Client: The target is LSm8, a U6 snRNA-associated Sm-like protein: MTQTLESFINKVISVITGDGRNIVGLMKGFDQTINLVLEDSHERVFSEDAGVEQIPLGLYIVRGDNVAVIGELDEDLDKRLDFSKMKAPPLGPVWVHM

The starting antibody Fv has these heavy (HC) and light (LC) variable domains, each numbered sequentially: VH: EVQLVESGGGVVQPGGSLRLSCVASGFTIYDSIINWVRQAPGKGLEWVAFVWFGFNLEYYAESVRGRFTISRDDSKNTVFLQMDSLRPEDTAIYYCAKLEIDEETIRIHFALEHWGQGTLVTVSS VL: QSALTQPASVSGSPGQSITISCTGTSSDFGSYSGISWYRQHPGEAPKAIIFDVSKRPSGISNRFSGSKFGNTASLTISGLQAEDEADYYCAAHTSLGQILFGGGTKVTVL

Co-folded model of the target and the binder:
């Protein structure tokens, strides 16, 4: 059942990948194997020494076998966050292979 | 080998309609990113539309939004460009072209690496 | 007609190197998914010669190289040959799935 993924279409989502990356973008589509297409996407890179780095990815495909968590981003809350002050250890791999 | 063949061009009056066809071989249009690009006589290239059927994604240039519509026939492996409310500035050679996706890295190459030979559309009174 | 600015023409002698510039604004380049270059001989469809700023599709000579600095992408053709006489277009692929083409540059081999 893919009813939850359909509700994410045209929403800004946050994806946690199996290798621990955090990818944020506007979800435009998905296929039968849960590959995701994101518009205007970026990766958020966490470290203990600096704020969150946002690396642009543009129009980007997340492989379905590398999707661990999907959530809708609360854009109002997100706009209030100061990423230059957010420091945390990077998330480690969730999956090695599927 | 990847091939794309456009057809359906011709002469129409302003306000008229035409349907262009792009027949693909060597790949499945459902799994591919297809773009339409046009070139007015003696002019440069202009992007018209992007389609990725497998993800139900369609993007249109602002100059054609609401007038042009993309569809397909999977049994013929064919993409269509329905052009309505045609204007003289739509006069051009229309190409269909394919973006490559690297299956190993799942990165879009972001280049139109395969092109048809084009079909001429003339809109004149 | 184009958001990207290219010189109208560039010429060179056989064996020389030439460079074609492609300049946009920061909004044109700041969130792009990629920069590509196309060659078009008269009466033919365009052919991709560079993708992702500097990468060559299979079968494209290493005489063609691409680079980008700031808001300017460049295509360099070294060892200029008669067959290089053509029109050349840069393109930017936006993060929203659009393609912005440059106005084109006519290369003449003297």
């Amino acid at each position: 059942m893919t009813q939850t993924l359909e509700s994410f279409i045209n929403k800004v989502i946050s994806v946690i990948t199996g290798d621990g990356r955090n990818i944020v973008g506007l979800m435009k589509g998905f296929d039968q194997t849960i590959n995701l297409v994101l518009e205007d996407s970026h990766e958020r890179v966490f470290s203990e020494d600096a704020g969150v780095e946002q690396i642009p990815l543009g129009l980007y495909i997340v492989r379905g076998d590398n999707v661990a968590v999907i959530g809708e981003l609360d854009e109002d809350l997100d706009k209030r966050l100061d990423f230059s002050k957010m420091k945390a250890p990077p998330l480690g791999p969730v999956w090695v292979h599927m | 080998e990847v091939q794309l063949v456009e057809s359906g061009g011709g002469v129409v009056q302003p306000g008229g309609s035409l349907r262009l066809s792009c027949v693909a071989s060597g790949f499945t249009i459902y799994d591919s990113i297809i773009n339409w690009v046009r070139q007015a006589p003696g002019k440069g290239l202009e992007w018209v539309a992007f389609v990725w059927f497998g993800f139900n994604l369609e993007y249109y240039a602002e100059s054609v939004r609401g007038r042009f519509t993309i569809s397909r026939d999977d049994s013929k492996n064919t993409v269509f460009l329905q052009m309505d409310s045609l204007r003289p500035e739509d006069t051009a050679i229309y190409y269909c072209a394919k973006l490559e996706i690297d299956e190993e890295t799942i990165r879009i190459h972001f280049a139109l690496e395969h092109w048809g030979q084009g079909t001429l559309v003339t809109v004149s009174s | 007609q184009s958001a990207l600015t290219q010189p109208a023409s560039v010429s060179g002698s056989p064996g020389q190197s030439i460079t074609i510039s492609c300049t946009g604004t920061s909004s044109d380049f700041g969130s792009y998914s990629g920069i590509s270059w196309y060659r078009q001989h008269p009466g033919e469809a365009p052919k991709a010669i560079i993708f992702d700023v500097s990468k060559r599709p299979s079968g494209i000579s290493n005489r063609f190289s691409g680079s980008k600095f700031g808001n300017t992408a460049s295509l360099t053709i070294s060892g200029l040959q008669a067959e290089d006489e053509a029109d050349y277009y840069c393109a930017a692929h936006t993060s929203l799935g659009q393609i912005l083409f440059g106005g084109g540059t006519k290369v003449t081999v003297l």

Where does it sit?

Consultant: On target strands that include Phe30, Val37, Glu39, Leu59 and Ile61, with Asp40 and Arg63 in neighbouring loops. HC CDR2 and CDR3 cover the hydrophobic residues, while LC CDR3 meets the acidic Glu39 and Asp40. All structures and binding changes here come from computation, not from experiments.

Client: What does LC L96H do?

Consultant: It is predicted to bind more tightly, and becomes the working design. Leu96 in CDR3 only rests against target Glu39. Histidine keeps that contact and adds a hydrogen bond to target Asp40, so a polar side chain plausibly suits this acidic edge better.

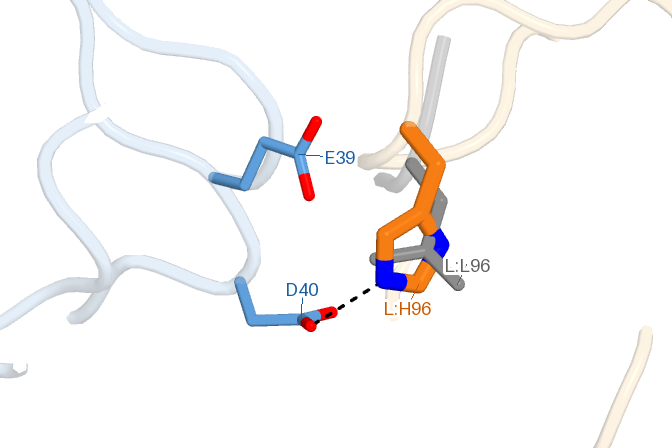
LC L96H beside target Glu39 and Asp40, with the old side chain gray, the new one orange and the target blue. These views use one predicted model apiece and draw its polar contacts as dashes; the text follows the consensus of the predictions, so the two can differ.

Client: And HC F55P/LC Y32R?

Consultant: Predicted affinity is much lower. HC Phe55 in CDR2 lies across target Phe30, Asp31, Asn35 and Val37; proline gives up that patch. LC Arg32 in CDR1 reaches target Ile55, but the pose shifts and LC Ser95 loses contacts with target Asp40. Either swap could contribute.

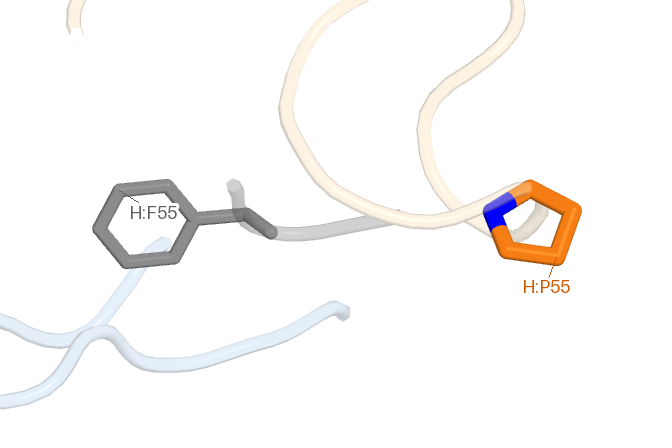
HC F55P, with the old binder laid onto the new pose.

Client: How about HC T105I/LC H96G?

Consultant: That is expected to hurt. HC position 105 in CDR3 makes no lasting contact either way. LC Gly96 loses the bond to target Asp40 and only grazes Glu39, making the missing side chain the likelier cause.

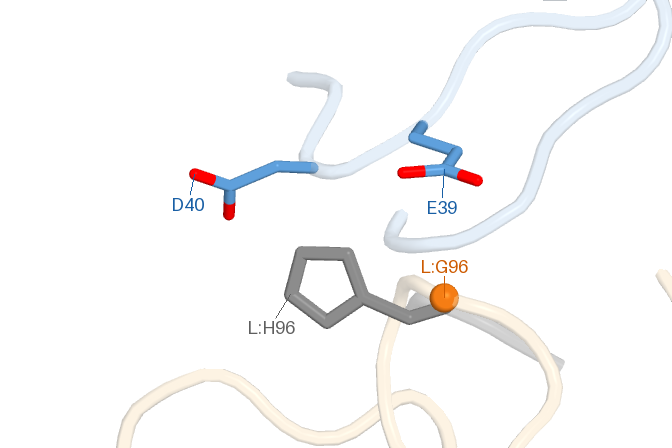
LC H96G near target Glu39 and Asp40.

Client: LC T94E?

Consultant: This mutant is predicted to bind more weakly. Neither CDR3 side chain holds the target, but LC His96 loses its packing against target Glu39, and HC Phe110 against target Leu59. An extra negative charge near the acidic edge may be unwelcome.

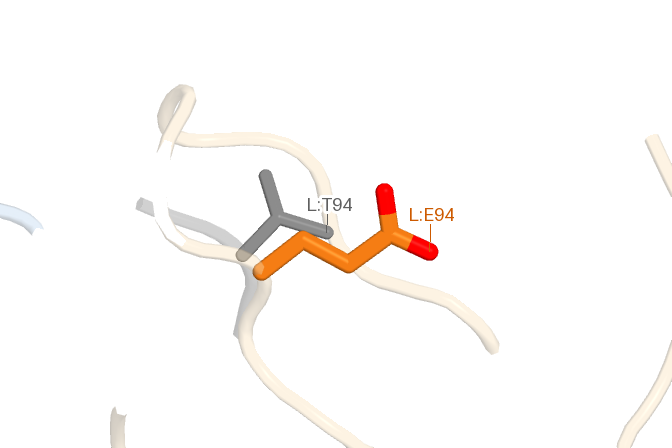
The LC T94E swap.

Client: What happens with HC F55W?

Consultant: It is expected to hurt badly. Tryptophan picks up target Gly29 but loses Asn35, and nearby HC Leu57 comes off target Val37. The larger ring probably fits this patch poorly.

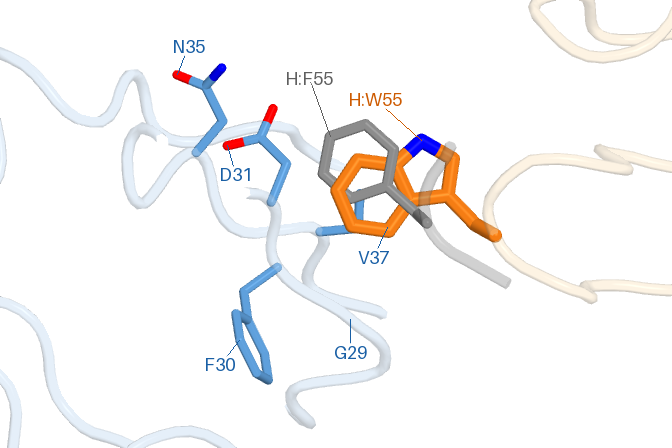
HC F55W with target Gly29, Phe30, Asp31, Asn35 and Val37.

Client: And HC I108T/LC Y32R?

Consultant: Predicted affinity is lower. HC Ile108 in CDR3 covers target Leu59 and Ile61, which the smaller, polar threonine fails to do, and HC Phe50 also leaves Leu59. LC Arg32 meets target Pro56. Lost hydrophobic cover could explain it, though neither swap is isolated.

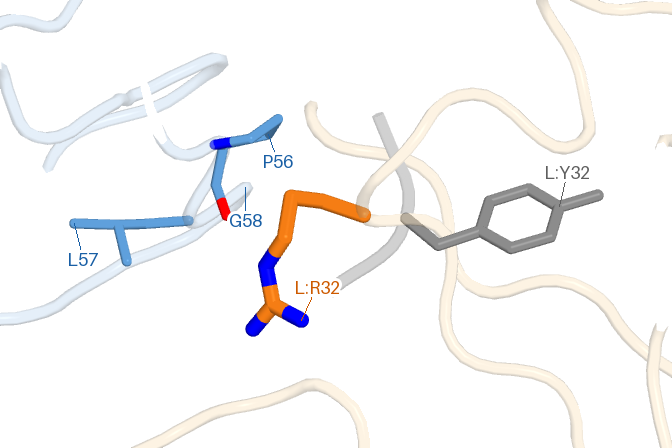
LC Y32R near target Pro56, Leu57 and Gly58.

Client: HC Y59N?

Consultant: Predicted affinity is about the same, so the working design stays. Tyr59 in CDR2 leans on target Glu39 and hydrogen-bonds to it. The shorter asparagine does neither, which suggests those contacts are dispensable here.

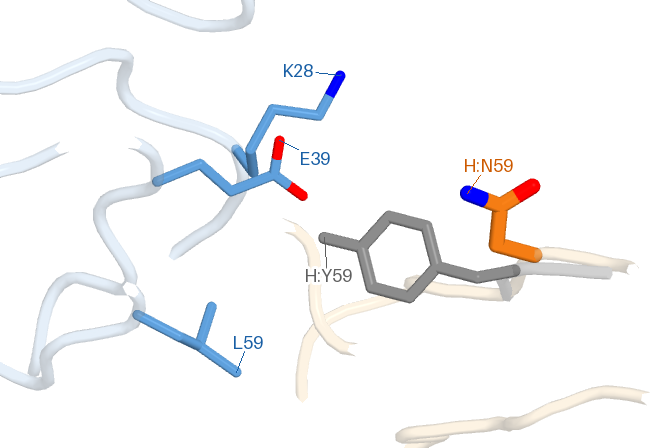
HC Y59N with target Lys28, Glu39 and Leu59.

Client: What about LC S33G/G97Y?

Consultant: It is predicted to bind far more weakly, with no reliable placement on the target. LC Ser33 in CDR1 hydrogen-bonds to the backbone of target Leu59, which LC Gly97 in CDR3 brushes. Removing the hydroxyl and inserting a bulky ring could each be disruptive.

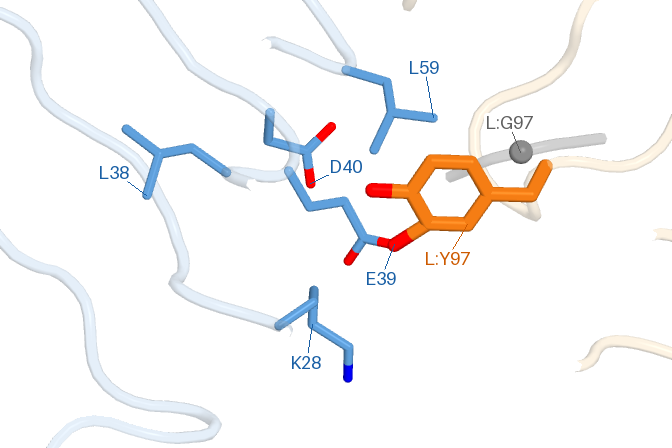
LC G97Y near target Lys28, Glu39, Asp40 and Leu59.

Client: HC I33Q/LC Y32K?

Consultant: This pair is expected to help, and joins LC His96 in the working design. LC Tyr32 only skims target Gly58, whereas lysine lies against target Ile55 and forms a backbone-to-backbone hydrogen bond with Pro56. LC Ser31 also gains target Leu57. HC Gln33 in CDR1 just reaches target Leu59. Closer seating of LC CDR1 may outweigh some lost contacts with target Leu59 and Asp40, but the credit belongs to the pair.

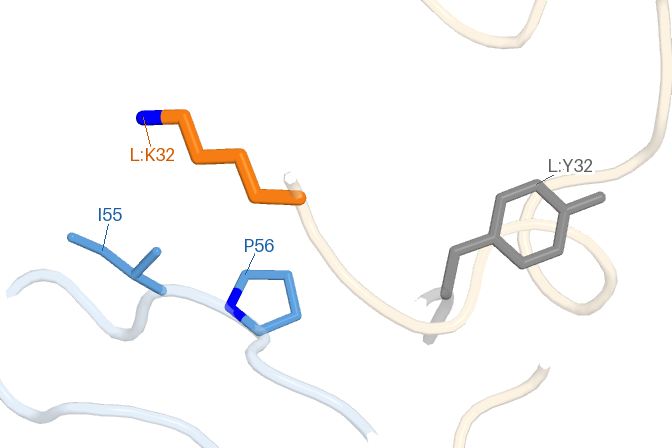
LC Y32K with target Ile55 and Pro56, the old binder laid onto the new pose.

Client: How does HC F55V/I106L fare?

Consultant: Predicted affinity hardly moves, and neither swap is kept. HC Val55 holds target Phe30 and Val37, trading Asp31 and Asn35 for Gly29. HC Leu106 in CDR3 keeps target Ile61 and Arg63 and adds Asn35. Position 55 apparently need not be aromatic, though the swaps might offset each other.

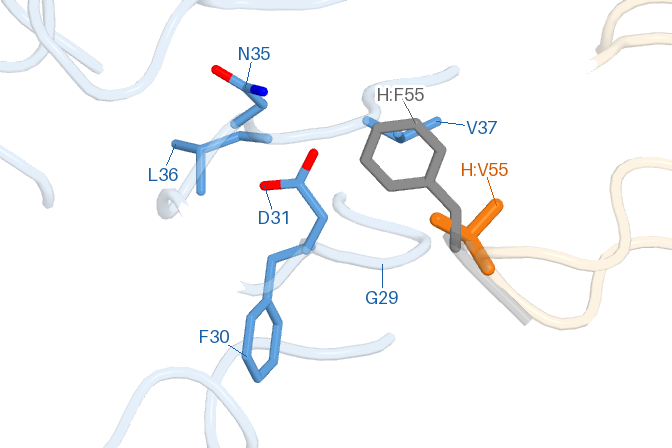
HC F55V with target Gly29, Phe30, Asp31, Asn35 and Val37.

Client: HC S32A?

Consultant: It is expected to make little difference and is not adopted. This CDR1 position has no stable target contact with either side chain, although HC Phe110 regains target Leu59.

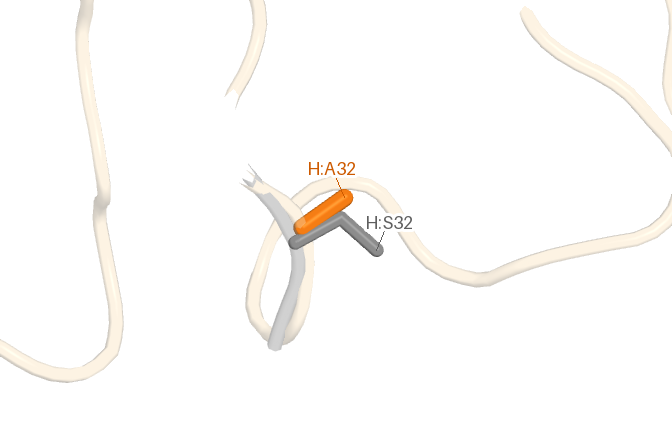
The HC S32A swap.

Client: And HC I106Y/F110P?

Consultant: Predicted affinity is far lower. HC Tyr106 still meets target Ile61 and Arg63, even adding a backbone hydrogen bond to Ile61. However, HC Pro110 loses a light touch on target Leu57 and Leu59, and HC Glu104 loses its bond to target Arg63. The bulky ring or the backbone-restricting proline may distort CDR3.

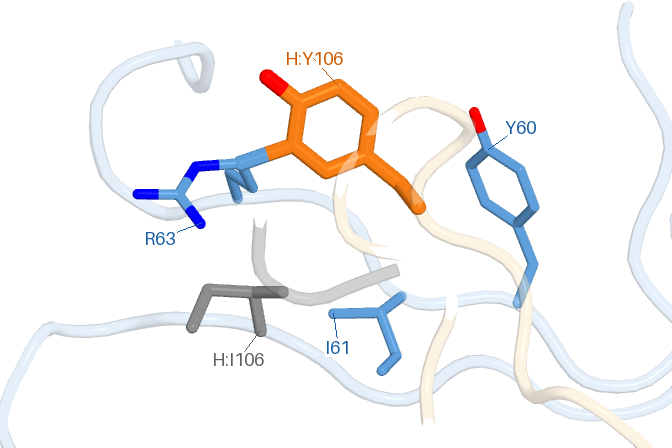
HC I106Y with target Tyr60, Ile61 and Arg63, the old binder laid onto the new pose.

Client: HC W52F/I108D?

Consultant: That is expected to hurt severely, and no dependable pose emerges. HC Trp52 in CDR2 and HC Ile108 both cover target Leu59 and Ile61. Shrinking one and charging the other probably undermines this hydrophobic centre, since aspartate is costly to bury.

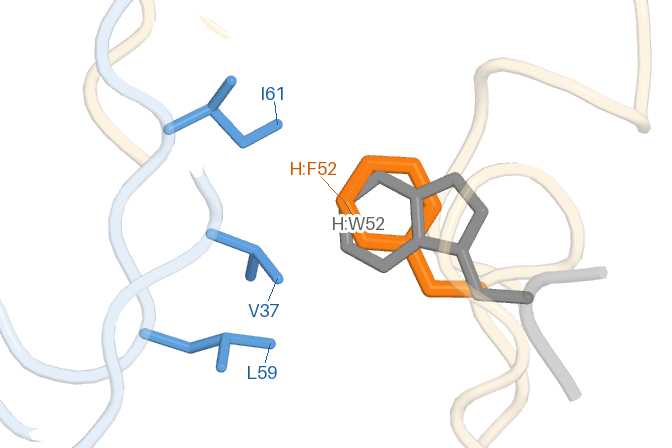
HC W52F with target Val37, Leu59 and Ile61.

Client: What about HC Y59N/LC G97Y?

Consultant: The mutant is predicted to bind much more weakly, and its placement is uncertain. HC Y59N alone was neutral in an earlier design, while both mutants containing LC Tyr97 lose a reliable pose. That suggests too little room for tyrosine beside target Leu59.

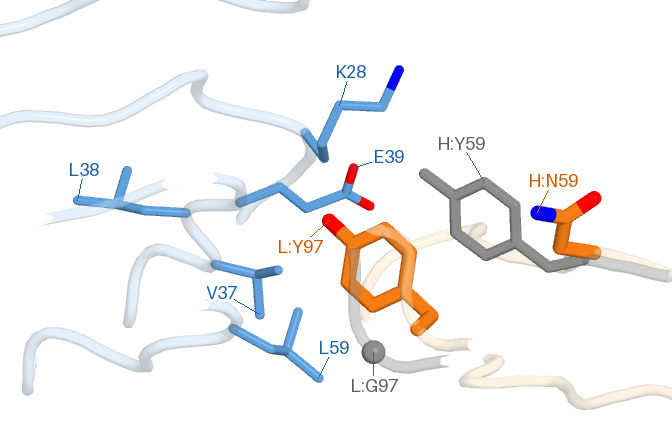
LC G97Y and HC Y59N near target Lys28, Val37, Glu39 and Leu59, with the mutant laid onto the earlier design's pose.

Client: HC E104A?

Consultant: Predicted affinity is essentially unchanged, so glutamate stays. This CDR3 residue hydrogen-bonds to target Arg63 through its backbone, which alanine does too. Its charge seems to add little.

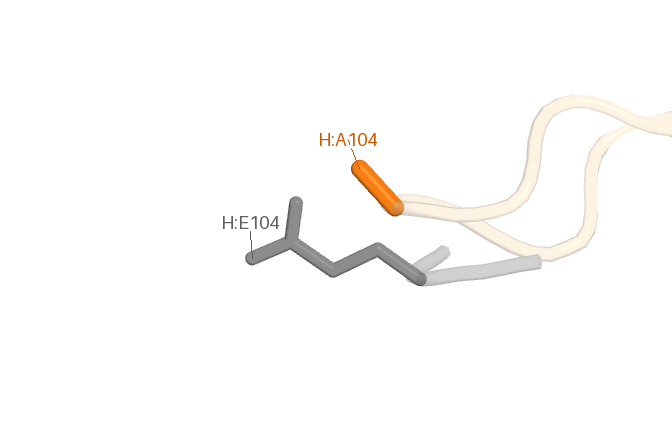
The HC E104A swap.

Client: And HC I106L/LC H96T?

Consultant: It is predicted to bind more tightly, and both swaps are kept. HC Leu106 adds target Asn35 to Ile61 and Arg63, and LC Ser31 gains a hydrogen bond to the backbone of target Leu57. LC Thr96 stays against target Glu39, without the bond histidine had come to make there. Those gains also appeared with the neutral HC F55V/I106L, so the contacts don't fully explain the result.

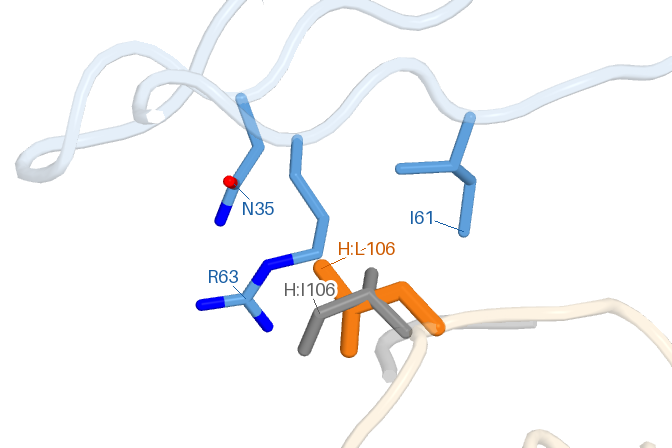
HC I106L with target Asn35, Ile61 and Arg63.

Client: Which design is best overall?

Consultant: That one, with HC I33Q/I106L and LC Y32K/L96T relative to the start. It has a confidently modelled interface and is predicted to bind far more tightly than the starting antibody.

Its sequence is: VH: EVQLVESGGGVVQPGGSLRLSCVASGFTIYDSQINWVRQAPGKGLEWVAFVWFGFNLEYYAESVRGRFTISRDDSKNTVFLQMDSLRPEDTAIYYCAKLEIDEETLRIHFALEHWGQGTLVTVSS VL: QSALTQPASVSGSPGQSITISCTGTSSDFGSKSGISWYRQHPGEAPKAIIFDVSKRPSGISNRFSGSKFGNTASLTISGLQAEDEADYYCAAHTSTGQILFGGGTKVTVL

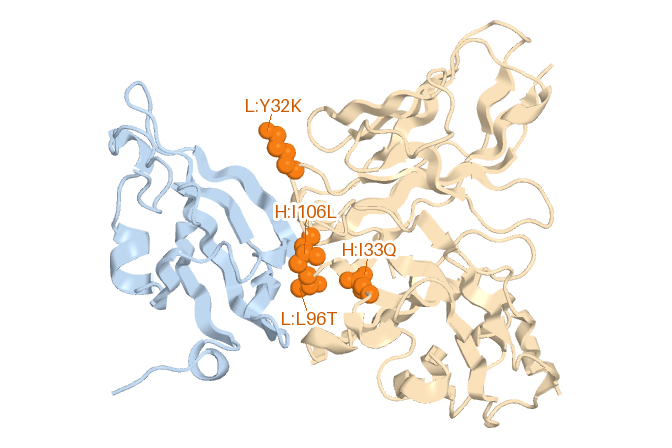
The final complex, with the target pale blue, the binder pale orange and the changed side chains as orange spheres.

Client: So what does this target want?

Consultant: The predictions favor hydrophobic cover over target Val37, Leu59 and Ile61, supplied by HC Trp52, Leu106 and Ile108. HC Phe55 suits the patch around target Phe30, where valine is tolerated alongside HC Leu106. At target Glu39 and Asp40, they favor polar histidine or threonine at LC 96, beside LC Ser95. Along target Ile55 to Gly58, they favor a close-lying LC CDR1, with Lys32 and backbone hydrogen bonds. The side chains at HC 32, 59 and 104 appear to matter less.

They argue against tryptophan at HC 55 and glutamate at LC 94. On the evidence of paired swaps, they also disfavor tyrosine at LC 97, glycine at LC 96, proline at HC 55 or 110, and polar or charged side chains at HC 108.